The target is 2-C-methyl-D-erythritol 2,4-cyclodiphosphate synthase from Actinomycetota.

Target sequence: MRVGLGVDAHRLEPGVPLVLGLIAFEHPTGLAGHSDGDVVAHAVCDALLAASGGPDIGVLFPSGADEWKGVTGAAMITHVLEWMAGEGAEPVNVHAVIVCESPRIGPHRDAMQEALTRALGAPVSVHATTTDQMGFTGRGEGISCQAVALVEMGG

Starting minibinder sequence: GDDDDDDDFSDEEMIAAIMAEMKELLEELQKEINKSKNSEEQQDILEAFAEMAANLFWEALLKSDDFRNS

The structures and effects described here are computed predictions, plausible but unverified by measurement.

The binder with L26F is predicted to be a weaker hit than the starting sequence. L26, in the binder's first helix, rests against target L5, whereas with phenylalanine the model cannot place the binder reliably. The rigid ring may be too bulky for this spot, and the leucine is kept.

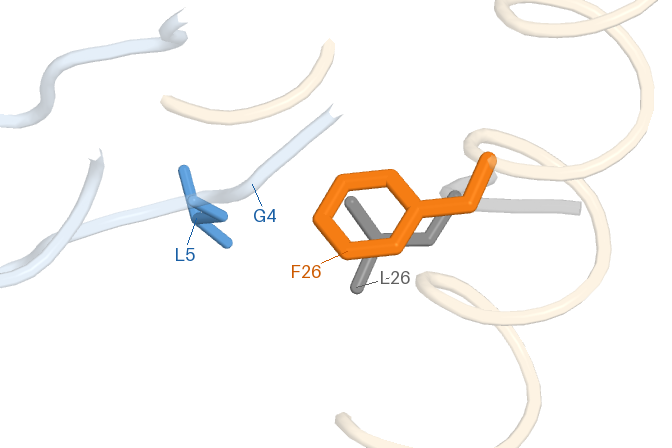
L26F beside target G4 and L5, with the old side chain in gray, the new one in orange and target residues in blue. Only one of the repeated predictions is pictured each time, with dashes for its possible hydrogen bonds; some don't hold up in repeat predictions, and the text doesn't count them.

Versus the parent sequence, the E47D variant is probably the weaker binder. E47, in the second helix, lies against target H95, and the aspartate design has no dependable pose. Aspartate holds its charge nearer the backbone and favors helices less, either of which could matter.

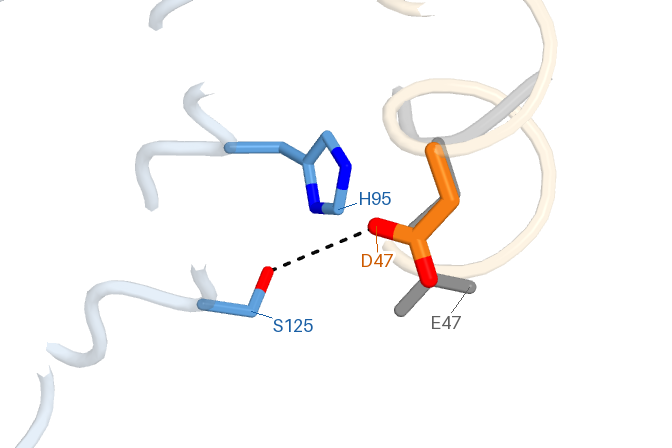
E47D with target H95 and S125.

From what the model says, F49L likely diminishes binding. F49, in the second helix, only grazes target V148, yet leucine leaves the binder's placement uncertain. So slight a contact hardly explains the loss, and the ring may instead support the binder's own fold.

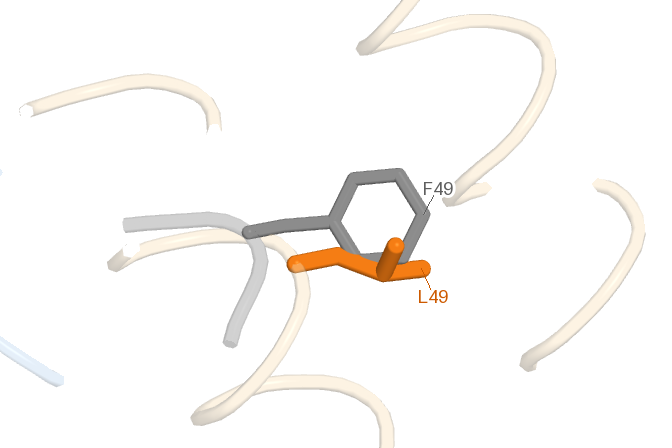
F49L, with no target residue near enough to be drawn.

The next design models E47S, which appears to leave binding unaffected. Serine touches target H95 just as glutamate does, so neither a long side chain nor a negative charge seems necessary. The earlier loss therefore looks particular to aspartate. The starting sequence remains the parent.

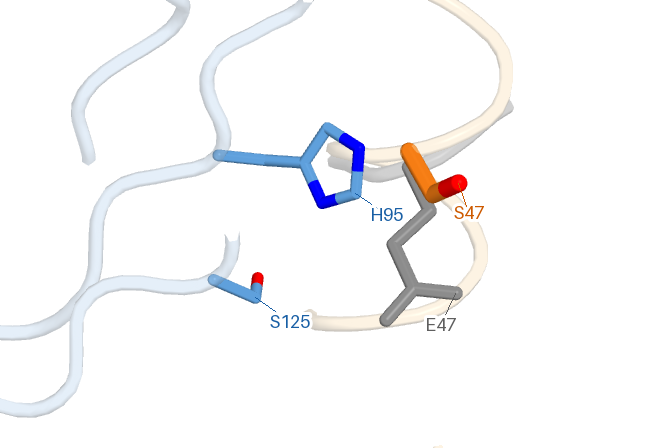
E47S with target H95 and S125.

For the L61E variant, the predicted strength of binding grows. In the second helix, leucine touches only target F136, whereas glutamate also reaches G135 and accepts a hydrogen bond from the F136 backbone. Elsewhere, binder L29 gains contact with target V148, and binder A53 with target Q146. A longer, unbranched side chain may fit better where this target loop enters a helix. This design becomes the parent sequence.

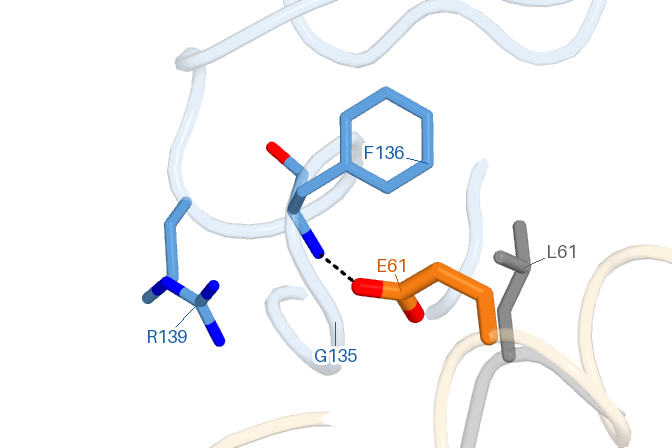
L61E with target G135, F136 and R139.

What E51F does to modeled binding, relative to the new parent, is essentially nothing. E51, in the second helix, touches target V97 and hydrogen-bonds to H127, while phenylalanine lies against both. Binder Q43 also loses its hydrogen bonds to target N93 and S125. Nonpolar contact perhaps offsets the lost polar bonds, and the substitution is not retained.

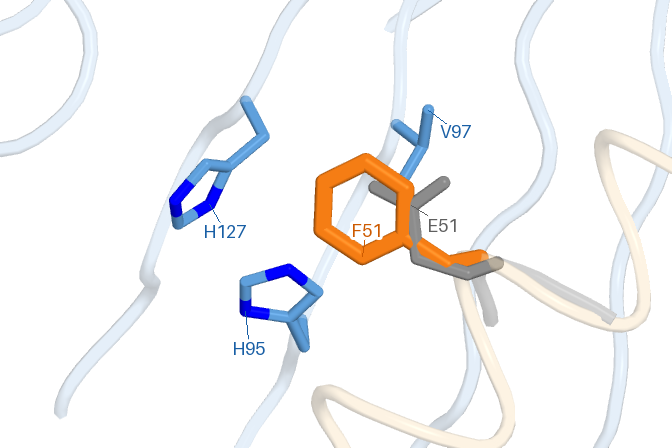
E51F with target H95, V97 and H127.

The binder with E61M is expected to be a hit comparable to the parent sequence. Methionine keeps the contact with target F136 but gives up G135 and the backbone hydrogen bond. That bond is thus unlikely to be the whole of glutamate's advantage over leucine, and the slender, flexible shape shared by glutamate and methionine may count for more. E61 stays.

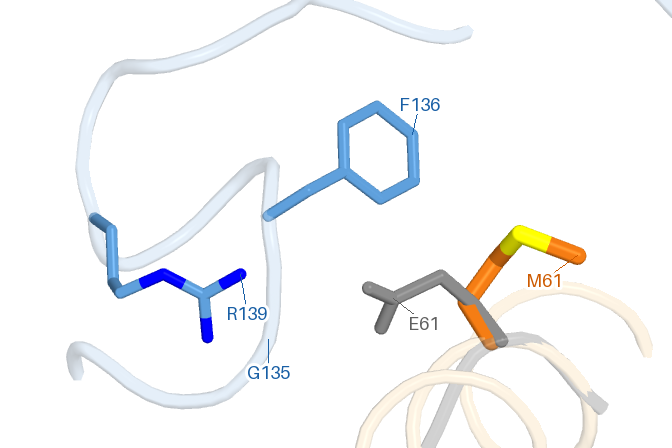
E61M with target G135, F136 and R139.

Against the parent sequence, the L46A variant is probably a far weaker binder. L46 extends from the second helix across N93, V148 and L150 on the target's strands, and with alanine no reliable complex emerges. A lone methyl group presumably cannot cover this largely hydrophobic patch, which suggests that the leucine is an anchor.

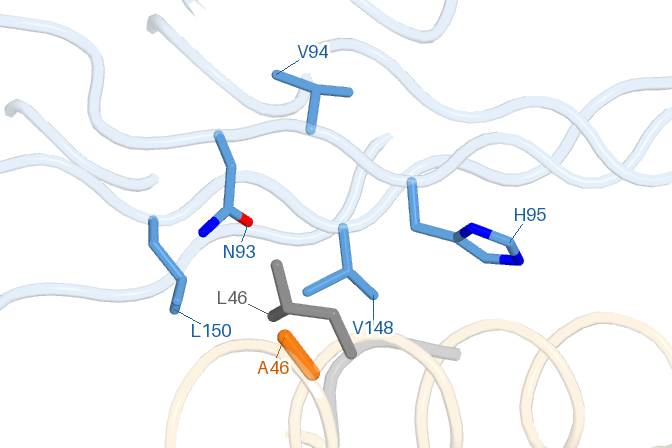
L46A with target N93, V94, H95, V148 and L150.

According to the model, F49M likely weakens binding. Methionine meets target V148 more fully than phenylalanine does, but binder L29 loses V148 and binder L26 loses target G4. As leucine also fares worse here, hydrophobicity alone seems insufficient. The aromatic ring may hold the first helix in position.

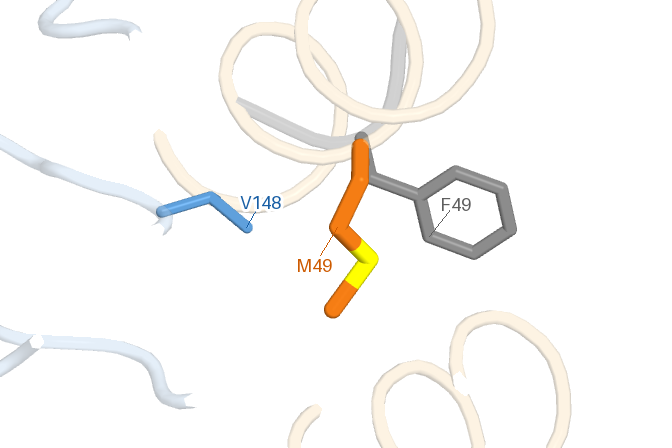
F49M with target V148.

The substitution modeled next is M52K, and it appears to impair binding severely. M52, in the second helix, has no persistent contact with the target, yet the lysine design cannot be docked with confidence. Interface contacts offer no explanation, although a charge might disturb hydrophobic packing within the binder. The methionine is kept.

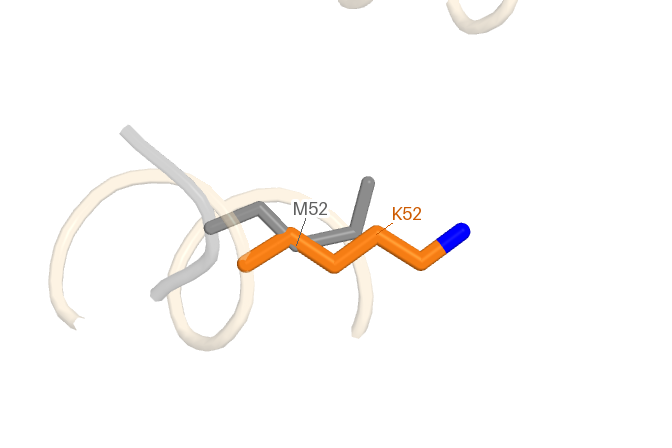
M52K, with no target residue within drawing range.

With Q43D, the computed strength of binding rises. In the second helix, glutamine hydrogen-bonds to target N93 and S125, while aspartate bonds to N93 and H95. Binder L46 gains target H95 and binder E47 gains target H127, although binder A50 and A54 lose target V148 and Q146, respectively. A short carboxylate seems well placed to accept bonds from the neighboring amide and imidazole. Q43D joins L61E in the parent sequence.

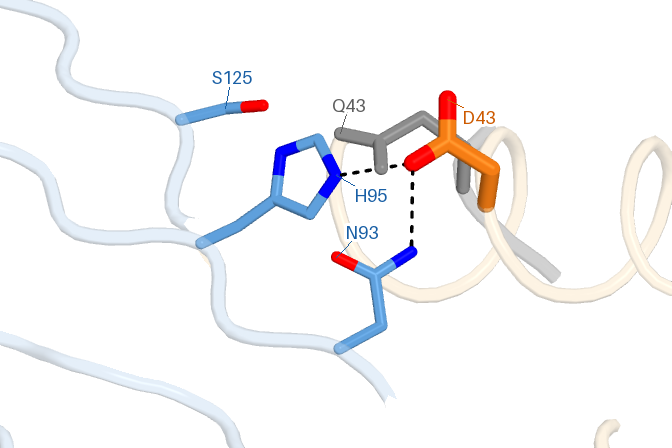
Q43D with target N93, H95 and S125.

Relative to that parent, W58M improves predicted binding. Tryptophan, in the second helix, touches only target T131, whereas the smaller methionine lies along V99, T129 and T131. Binder E61 now touches and hydrogen-bonds to target T137, and binder D65 reaches target G135. A flexible chain probably follows these branched side chains better than a rigid indole does, letting the end of the helix settle. W58M is carried forward.

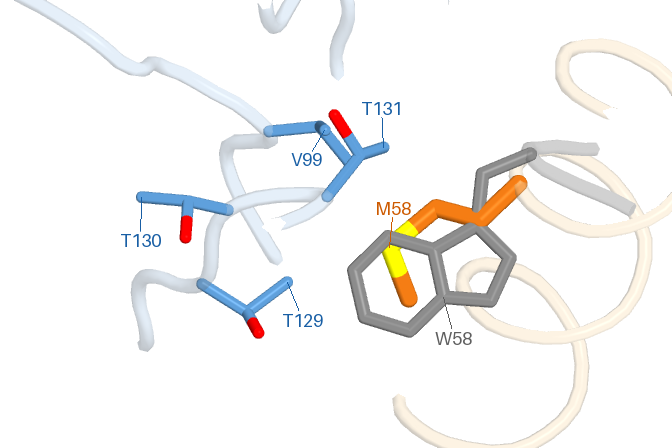
W58M with target V99, T129, T130 and T131.

The binder with L46V is predicted to be a weaker hit than the updated parent. Valine retains target H95, V148 and L150 but no longer reaches N93, and binder D43 loses its hydrogen bond to H95. New contacts from binder A50 to target V148, and from binder E51 to target H95 and V97, evidently do not compensate. The loss is milder than with alanine, consistent with a site that needs leucine's reach.

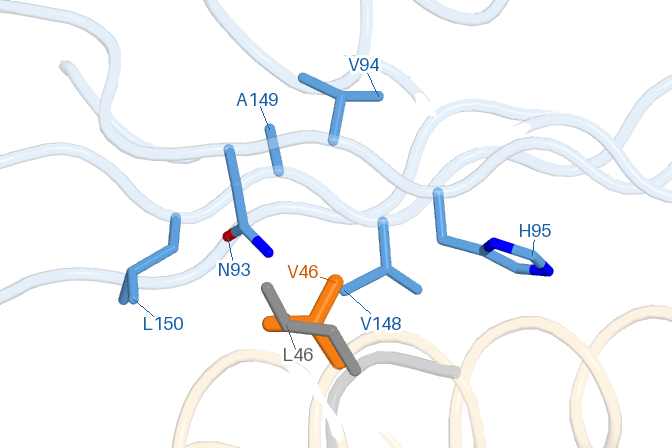
L46V with target N93, V94, H95, V148, A149 and L150.

Versus the parent sequence, the M52L variant is probably an equally good binder. Neither side chain stays in contact with the target. Tolerance of leucine but not lysine supports the inference that this position needs a nonpolar residue for the binder's own structure. The parent is unchanged.

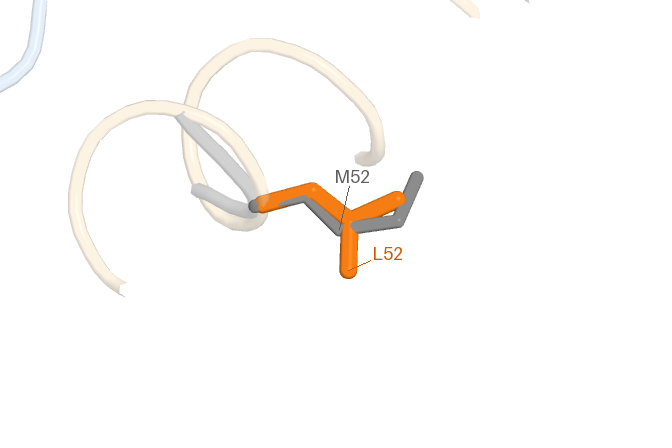
M52L, with no target residue close enough to appear.

From what the model says, D6A likely has no effect on binding. The position lies in the acidic loop near the binder's N-terminus, and neither residue engages the target consistently. This particular charge seems dispensable, but removing it brings no gain, so D6 remains.

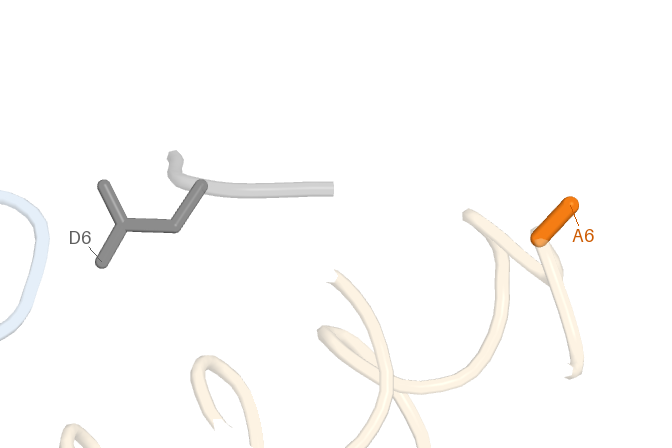
D6A, with the old binder superimposed on the new pose and no target residue near enough to be drawn.

What is modeled next is A54Y, and it appears to impair binding. Alanine, in the second helix, touches target V97, and tyrosine extends to V99 and T129 as well, but the pose shifts. Although binder Q42 gains target M1, binder F57, M58 and E61 lose target F136, T129 and T137, respectively. The ring probably takes space that M58 uses and displaces the helix, so alanine is retained.

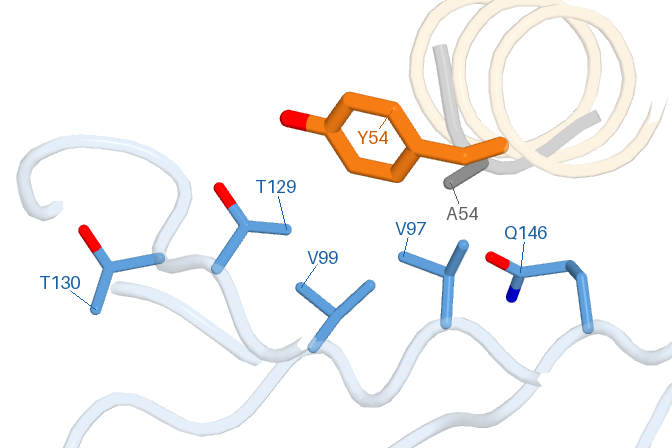
A54Y with target V97, V99, T129, T130 and Q146.

For the Q30W variant, the expected strength of binding shrinks. Q30, in the first helix, touches target V3 and hydrogen-bonds to the backbone of M1 and V3, while tryptophan keeps only the V3 packing. Binder L26 gains target L5, but binder F57 loses target F136. The indole apparently cannot replace an amide that both donates and accepts hydrogen bonds.

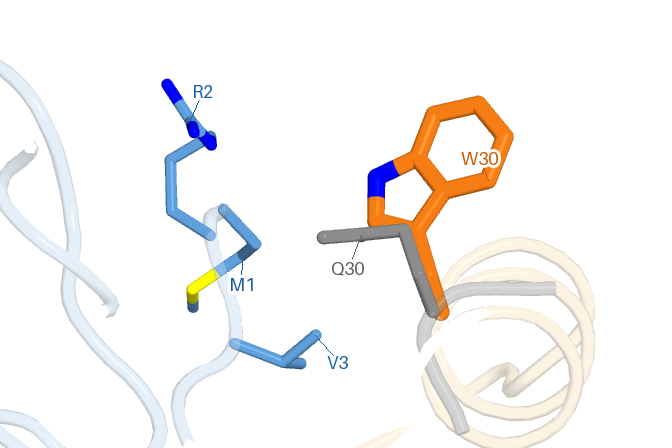
Q30W with target M1, R2 and V3.

What Q30V does to modeled binding, relative to the parent sequence, is reduce it sharply. Valine also keeps target V3 while forfeiting the backbone hydrogen bonds. Binder L26 moves from target V3 and G4 to L5, binder L29 loses target V148, and binder I33 gains target M1. Since both large and small hydrophobic replacements fare worse, the glutamine's bonds likely help align the first helix. Q30 is kept.

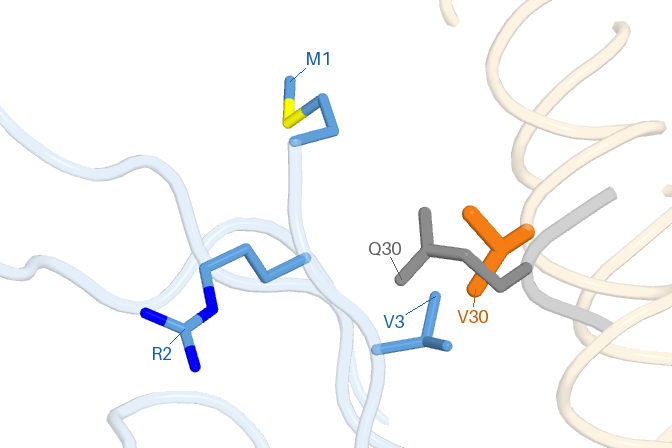
Q30V with target M1, R2 and V3.

The best design overall carries Q43D, W58M and L61E. It has a confidently modeled interface and is predicted to bind far better than the starting sequence.

Final minibinder sequence: GDDDDDDDFSDEEMIAAIMAEMKELLEELQKEINKSKNSEEQDDILEAFAEMAANLFMEAELKSDDFRNS

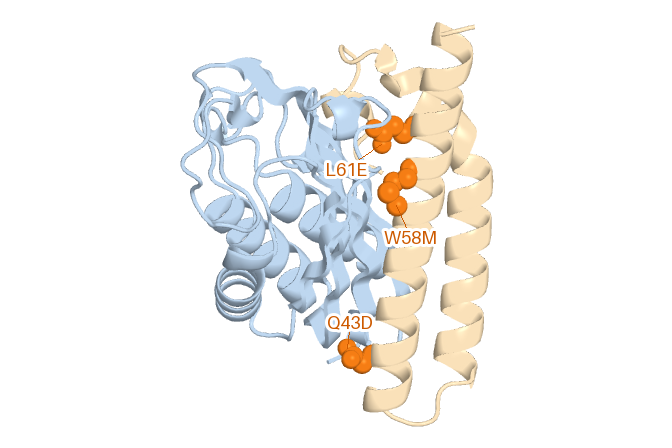
The final complex, with the target in pale blue, the binder in pale orange and the side chains that differ from the start as orange spheres.

Against this target, the predictions favor two helices laid over its strands, combining well-fitted hydrophobic side chains with selected hydrogen bonds. In the first helix, they favor leucine over phenylalanine at binder position 26, and glutamine at 30 to bond with the backbone of target M1 and V3. In the second, they favor aspartate at 43 for target N93 and H95, full-length leucine at 46 over target V148 and L150, and a small residue at 54 against target V97. Slender, flexible side chains are preferred farther along, with methionine at 58 by target V99, T129 and T131, and glutamate or methionine at 61 by target F136. Binder F57, which spans target V7, F136, S144 and Q146, and binder D65, which forms a salt bridge with target R139, also contribute contacts, though their requirements are untested.

The predictions also favor phenylalanine at binder position 49 and a nonpolar residue at 52, despite their scant contact with the target, while positions 6 and 51 tolerate the replacements tried. They argue against large rings at 26, 30, 54 and 58, shorter side chains at 46, valine at 30, aspartate at 47 and lysine at 52.